Designing a minibinder for a DUF302 domain-containing protein

The surface covered by this binder lies on a DUF302 domain-containing protein from Actinomycetota. It is built mostly from helices and loops, where valines, leucines, alanines and glycines sit among polar and charged residues.

Target sequence: MNGPVVAEIPGSVADAARRLEQELAGKGIQLFATIDHAAGARAAGLELADEVVLVFGNPAVGTVLMQSEPAVGLDLPLRMLIWDDGGQTRVAYHDPRGLADTYGLSADTVVLDRLNGLLNGLAEALRS

The binder has 64 residues and meets this surface with two helices.

Starting binder: SREELRATRRIMRVLEAFFEAHRERMEAAGGGLSEEERRRAEAERRFNLDVYLDLREQAIELAQ

Predicted structure:
């Protein structure tokens, strides 16, 4: 399995997360959760540079994939990670086309291609 | 392959059921949805429609 797709984006982690939330809302994509890892570290008495995961998805599309192979629900819904890498904000996600090999979803490649297009488009929007 | 074609058509049928259910939900809601809710519902429908159309094209190619 190839590593995640990573891109550099302008602004702080907080700014990028806010912009991603706005992009998701504009596309009508449900944001299920935001996991603030740095806040979690502080609550545990530890230090971590800003780092946050946004968990989002389209239930109908997720259902199509899980009807094909229920086990793929382990890797759904989709997620994007945003973190501060030495003063540079980065975004990362896993290319969902890899799910075809991992879970035997060769008949779902059209759906997975569209999901990849969505994630790539979100990352590009954050870069501009 | 014939197996790929059958799988593609199965997914299309799932999406067809989604579109019918979507129409029914929107009719039942009438004016009861917020602007945000309506925009989200339409965006979901549009995404699924794009997937459906791509699958339809794939099915045509597989049937040849």
């Amino acid at each position: 399995m190839n590593g995640p797709v990573v891109a550099e984006i302008p602004g702080s982690v907080a700014d990028a997360a806010r912009r991603l939330e706005q992009e998701l809302a504009g596309k009508g994509i449900q944001l299920f959760a935001t996991i603030d890892h740095a806040a979690g570290a502080r609550a545990a008495g530890l230090e971590l540079a800003d780092e946050v995961v946004l968990v989002f998805g389209n239930p109908a599309v997720g259902t199509v994939l899980m009807q094909s192979e229920p086990a793929v629900g382990l890797d759904l819904p989709l997620r994007m990670l945003i973190w501060d890498d030495g003063g540079q904000t980065r975004v990362a996600y896993h290319d969902p086309r890899g799910l075809a090999d991992t879970y035997g979803l060769s008949a779902d490649t059209v759906v997975l291609d569209r999901l990849n297009g969505l994630l790539n488009g979100l990352a590009e929007a954050l870069r501009s | 392959s014939r197996e790929e074609l059958r799988a593609t058509r199965r997914i299309m049928r799932v999406l067809e059921a989604f579109f019918e259910a979507h129409r029914e939900r929107m009719e039942a809601a009438g004016g009861g949805l917020s602007e945000e809710e309506r925009r989200r519902a339409e965006a979901e429908r549009r995404f699924n429609l794009d997937v459906y159309l791509d699958l339809r094209e794939q099915a045509i190619e597989l049937a040849q």

Every structure and every change in binding described here is computed, not measured. Each variant applies one or more swaps to the parent, meaning the best binder so far, and is compared with it.

1. Problem: Binder F18, in helix 1, rests on target A60, and binder F47, in helix 2, on target V61. If the parent acquires F18→T/F47→L, which way does predicted binding move? Solution: Probably nowhere, and the parent stays. The binder shifts, leaving T18 only grazing target A60 and placing L47 against target I29 and N58. Binder E4 gains a hydrogen bond to target T109, while binder D50 loses its salt bridge to target R114. Gains and losses may cancel.

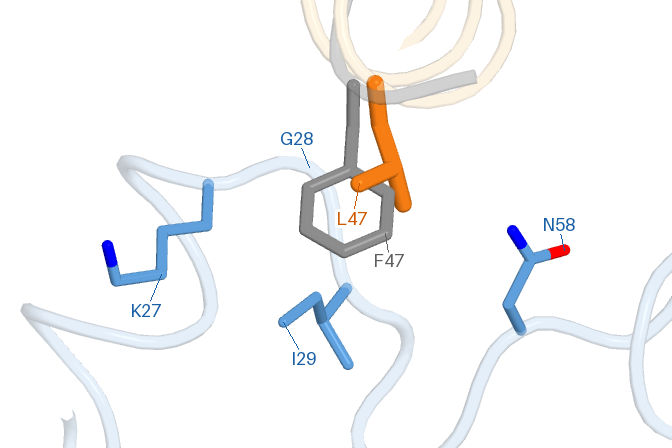
F47→L near target K27, G28, I29 and N58, with the old binder laid onto the new pose, the old side chain gray, the new one orange and target residues blue. Here and below, any dashes link polar atoms that lie close in one sampled model; the text counts only contacts that most of the models share.

2. Problem: Binder R40, in helix 2, lies against the target's loop residue G28. True or false: R40→F is predicted to favor binding. Solution: True, by a large margin, and this variant becomes the parent. F40 spreads across target A25, G28, I29 and Q30, and binder F47 now reaches I29 too. A flat ring probably covers this uncharged patch better than a flexible, charged arginine, outweighing the loss of binder D50's salt bridge to target R114.

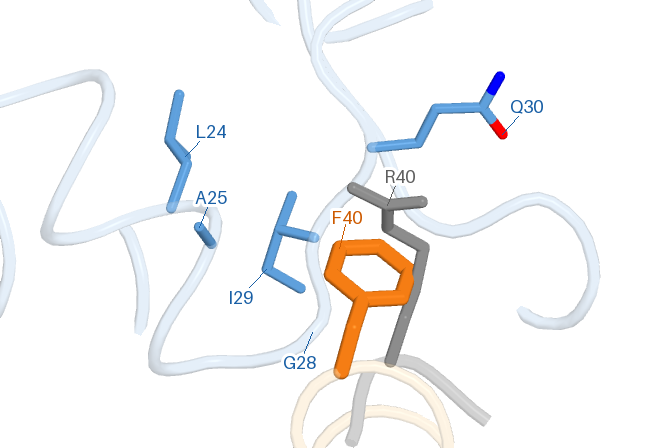
R40→F beside target L24, A25, G28, I29 and Q30.

3. Problem: In helix 2, binder F47 contacts target I29 and L118, while binder D50 just brushes target R114. Before F47→A/D50→P goes on an order sheet, is it expected to hurt binding? Solution: Yes, severely, so the parent is kept. No reliable bound arrangement emerges from which to read contacts. Alanine removes a hydrophobic ring and proline can distort a helix, so either swap could be responsible.

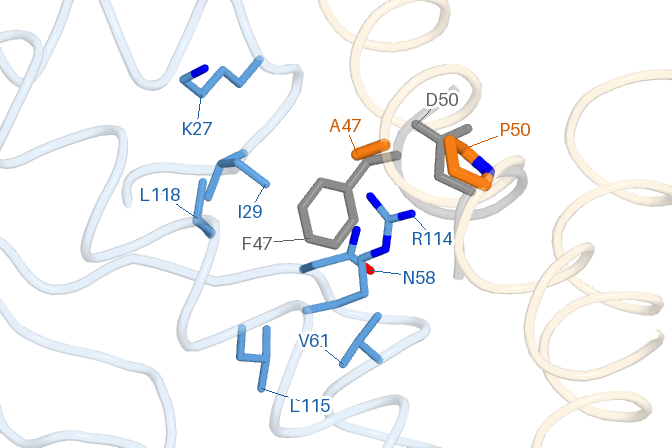
F47→A/D50→P laid onto the parent's pose, near target I29, N58, V61, R114 and L118.

4. Problem: Binder Q58, late in helix 2, touches target V110. Is the Q58→F variant a weaker or stronger predicted partner? Solution: Apparently neither, and the parent stands. F58 touches the same valine, while binder D50 and L55 gain contact with target R114 and V111, respectively. The ring finds no new partner of its own, which may be why it adds so little.

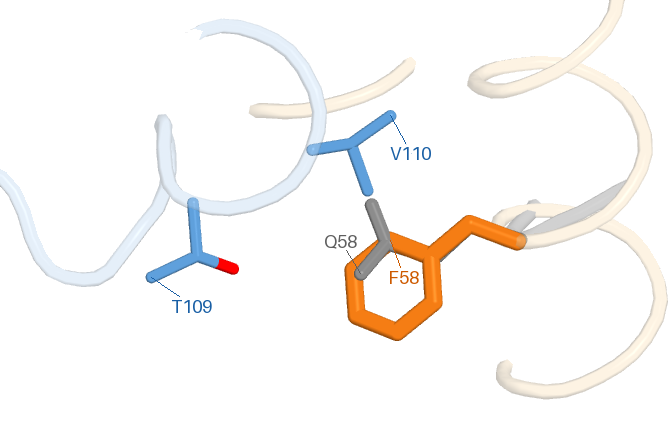
Q58→F beside target T109 and V110.

5. Problem: Binder A43, in helix 2, sits against target K27. Does A43→L lose or gain predicted affinity? Solution: Neither, so the swap is left behind. L43 contacts target G26 instead, and binder E44 loses touch with target G28. The larger side chain seems to trade contacts without improving the fit.

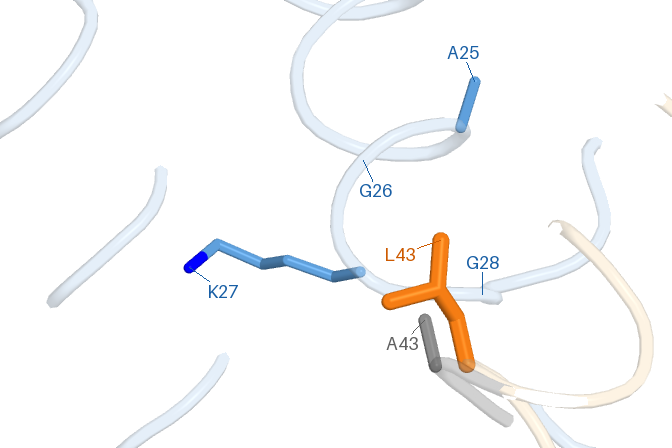
A43→L near target A25, G26, K27 and G28.

6. Problem: In helix 2, binder F40 covers target A25, G28, I29 and Q30, and binder N48 hydrogen-bonds to target N58. Is F40→I/N48→R modelled to bind more tightly than the parent? Solution: No, far more weakly, and the parent remains. The variant cannot be placed on the target with confidence. Isoleucine lacks the ring's broad face, and arginine may be too long for asparagine's place, but their effects cannot be separated.

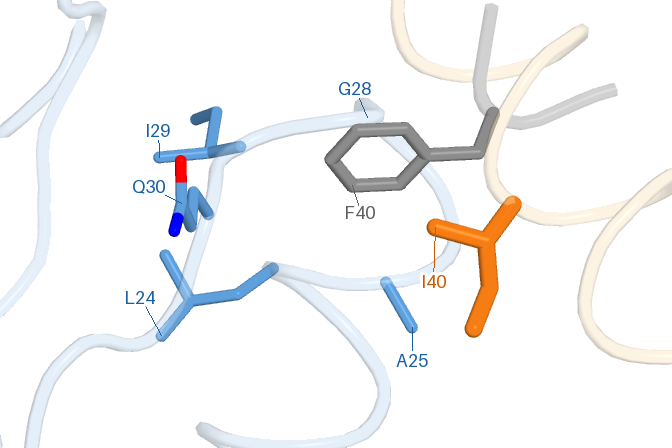
F40→I with target L24, A25, G28, I29 and Q30.

7. Problem: Binder E44 and L55, both in helix 2, touch target G28 and V110, respectively. Suppose the parent takes on E44→T/L55→F: where does computed binding go? Solution: Downward, most likely, so neither swap is kept. T44 hydrogen-bonds to the backbone of target G28, and F55 meets target D108, V110 and V111. However, binder F40 loses target Q30, and binder F47 loses target I29. The new contacts may come at the expense of more valuable ones.

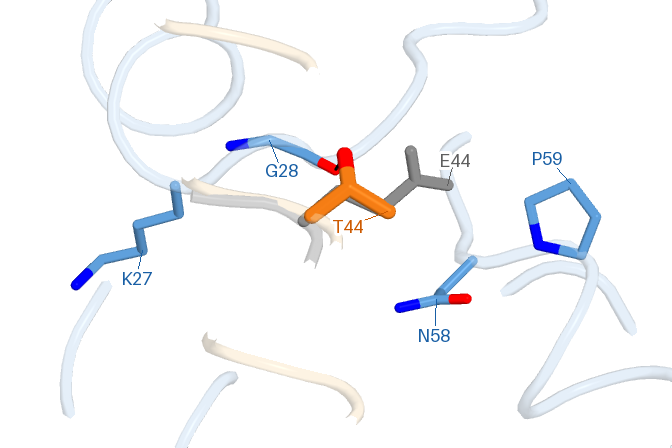
E44→T near target K27, G28, N58 and P59.

8. Problem: Binder V51, in helix 2, leans on target R114. True or false: V51→A should favor binding in the prediction. Solution: False; it strongly disfavors predicted binding, and valine stays. A51 still touches R114, and binder R10 even gains a salt bridge to target D108, so the contacts alone do not explain the drop. Perhaps valine's two methyl groups fill space that alanine leaves empty.

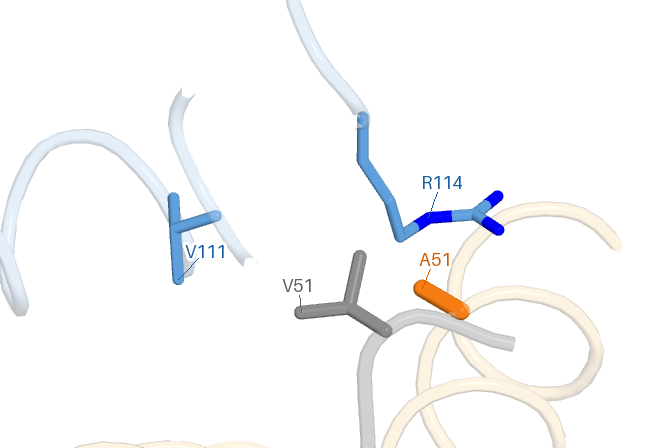
V51→A beside target V111 and R114.

9. Problem: Binder I11, in helix 1, contacts target V64 and D108, and binder L55 contacts target V110. Should someone ordering I11→Q/L55→I expect binding to suffer? Solution: No, the pair is predicted to help, and this variant becomes the parent. Q11 keeps target V64 and hydrogen-bonds to the backbone of target A107, while I55 moves to target V111. Binder V14 and V51 also gain target T63 and V61, respectively. An amide plausibly suits the target's loop backbone, though either swap could supply the benefit.

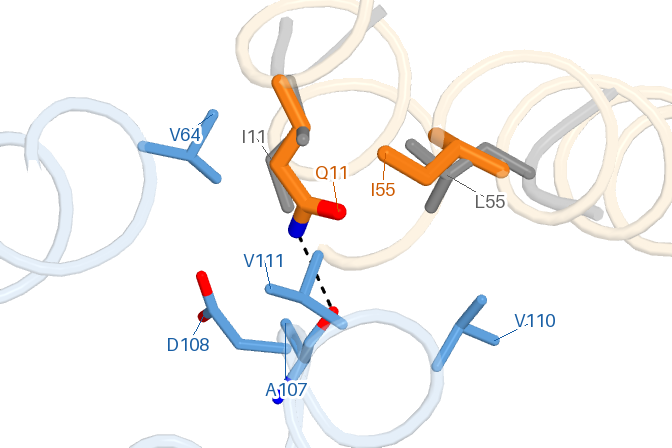
I11→Q/L55→I with target V64, A107, D108, V110 and V111.

10. Problem: Binder F47 now nestles among target I29, N58 and L118. Can you tell whether F47→V gains or loses computed affinity? Solution: It loses, and the parent is unchanged. V47 only skims target K27 and N58. Valine is probably too short to reach the hydrophobic residues, whereas the longer leucine in variant 1 does reach target I29.

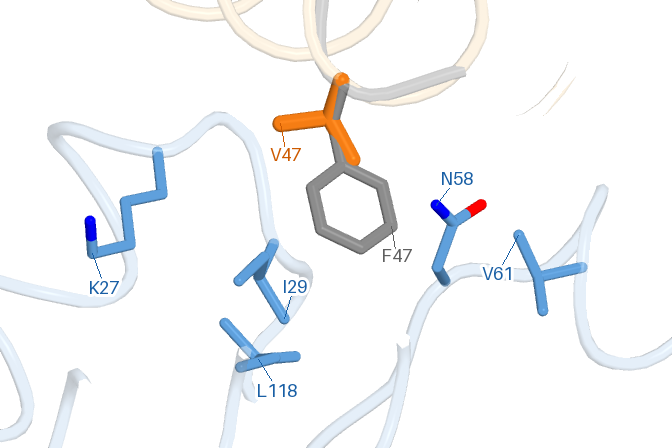
F47→V among target K27, I29, N58, V61 and L118.

11. Problem: Binder Q11 touches target V64 and bonds to the A107 backbone, while binder F47 meets target I29, N58 and L118. Does Q11→E/F47→W give tighter predicted binding? Solution: No, weaker, so both swaps are dropped. W47 keeps the ring's partners and adds target V61. E11 retains V64 but loses the hydrogen bond and sits close to target D108. Repulsion between these two acids is a plausible cause, although tryptophan's bulk may also contribute.

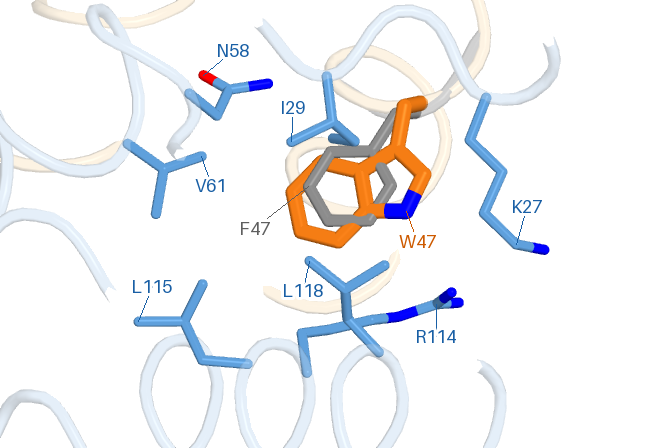
F47→W among target I29, N58, V61, R114 and L118.

12. Problem: In helix 1, binder R9 has no lasting contact with the target, and binder F18 rests on target A60. With R9→L/F18→Y, which direction would modelled binding take? Solution: It probably stays flat, and the parent carries on. L9 is likewise unengaged, and Y18 still rests on A60. Tyrosine's added hydroxyl appears to matter little here.

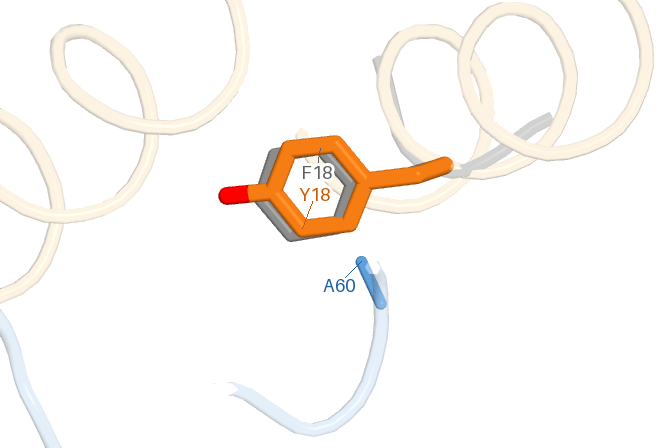
F18→Y beside target A60.

13. Problem: Binder V51 touches target V61 and R114, and binder Q58 touches target V110. True or false: V51→Y/Q58→Y improves predicted binding. Solution: False; it worsens it, and the parent holds. Both tyrosines keep the old partners, and Y51 adds target V111. Meanwhile, binder I55 moves from target V111 to V110, and binder F18 leaves target A60. Since a ring at position 58 is tolerated in variant 4, crowding at 51 is the likelier explanation.

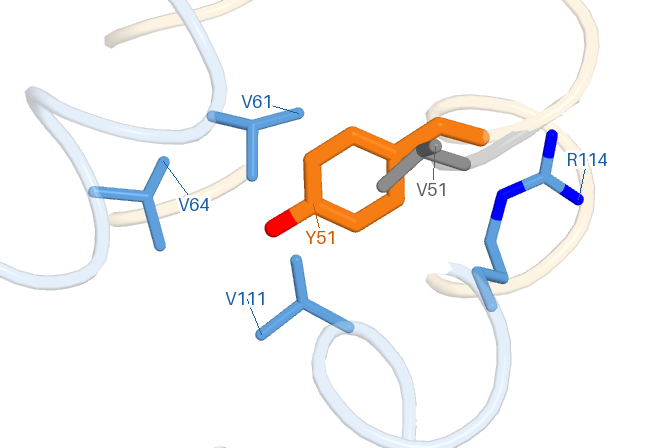
V51→Y near target V61, V64, V111 and R114.

14. Problem: Binder Q11 engages target V64 and the A107 backbone, and binder F40 spans target A25, G28, I29 and Q30. Before ordering Q11→A/F40→Q, would you expect it to harm binding? Solution: Yes, predicted binding suffers, and the parent is retained. A11 keeps V64 but loses the hydrogen bond, and Q40 scarcely reaches target A25 and G28. Both losses may count.

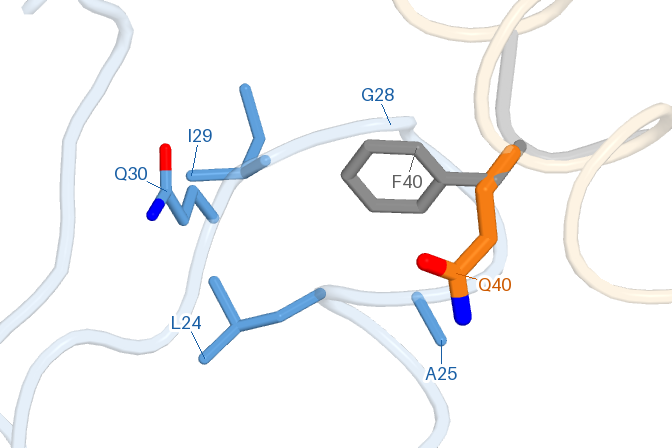
F40→Q near target L24, A25, G28, I29 and Q30.

15. Problem: Binder V14, in helix 1, lies against target T63 and V64, and binder A43 against target K27. Is V14→H/A43→N computed to be a stronger or weaker partner? Solution: Weaker, it appears, so it is set aside. H14 trades its old partners for a hydrogen bond to target Q67, and N43 bonds to the backbone of target A25 and G26. These bonds may not repay the lost nonpolar contact and the cost of taking polar groups out of water.

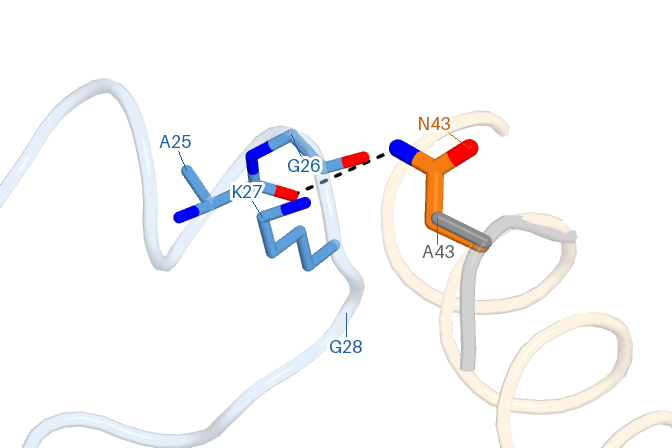
A43→N beside target A25, G26, K27 and G28.

16. Problem: Binder F40 lies over target A25, G28, I29 and Q30, and binder N48 hydrogen-bonds to target N58. Is F40→W/N48→T expected to bind more tightly? Solution: No, predicted binding is essentially unchanged, and the parent stays. W40 covers the same patch except for I29, and T48 preserves the bond to N58. Each replacement seems able to do its predecessor's job.

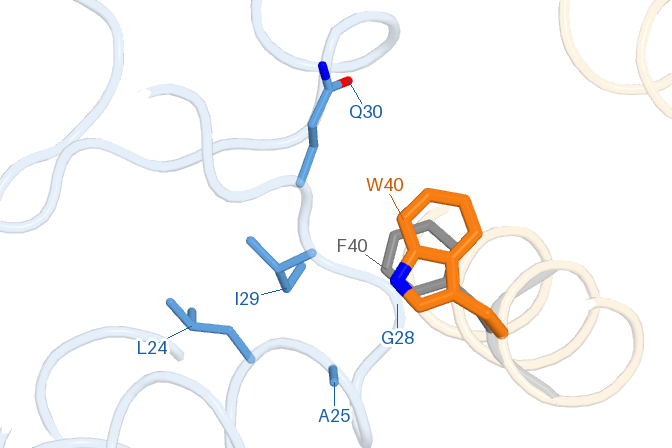
F40→W with target L24, A25, G28, I29 and Q30.

17. Problem: Binder E20, in helix 1, makes no persistent contact with the target. Does E20→P bring a gain or a loss in predicted affinity? Solution: Neither, and it is not carried forward. P20 also stays off the target. Proline often disturbs a helix, but any disturbance here apparently spares the interface.

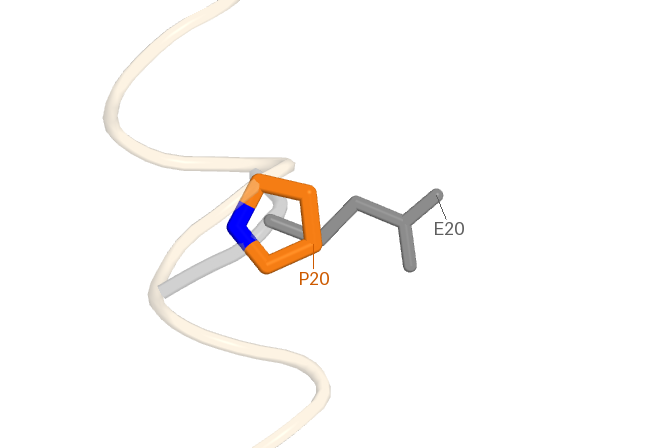
E20→P, with no target residue close enough to be drawn.

The best design is variant 9, which carries I11→Q/R40→F/L55→I. Its interface is confidently modelled, and it is predicted to bind far better than the starting binder.

Final binder: SREELRATRRQMRVLEAFFEAHRERMEAAGGGLSEEERRFAEAERRFNLDVYLDIREQAIELAQ

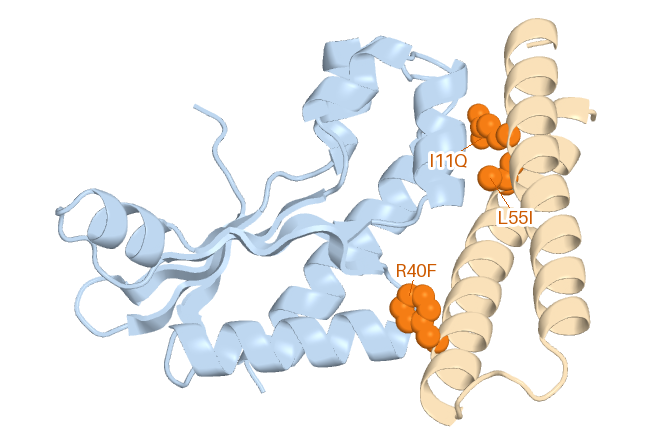
The whole final complex, with the target pale blue, the binder pale orange and the side chains changed by I11→Q/R40→F/L55→I as orange spheres.

The predictions favor a binder anchored by three positions in helix 2. Position 40 wants an aromatic ring over target A25, G28 and Q30: phenylalanine gives the clearest gain, and tryptophan appears acceptable. Position 47 wants a hydrophobic side chain long enough to reach target I29, such as phenylalanine. Position 51 does best with valine against target V61 and R114, since alanine fares far worse and tyrosine is probably too large.

Around these anchors, the predictions favor binder Q11, bonded to the backbone of target A107, together with binder I55 on target V111. The best design also keeps binder V14 on target T63 and V64, a hydrogen bond from binder N48 to target N58, and a salt bridge from binder D54 to target R114, which no swap tests. The predictions argue against shrinking the anchors and, less certainly, against an acid beside target D108 or a proline in the binding stretch of helix 2. Extra bulk at binder position 43 or 58 brings no predicted benefit, and variants that add hydrogen bonds while giving up packing at positions 14, 40 or 47 tend to fare poorly.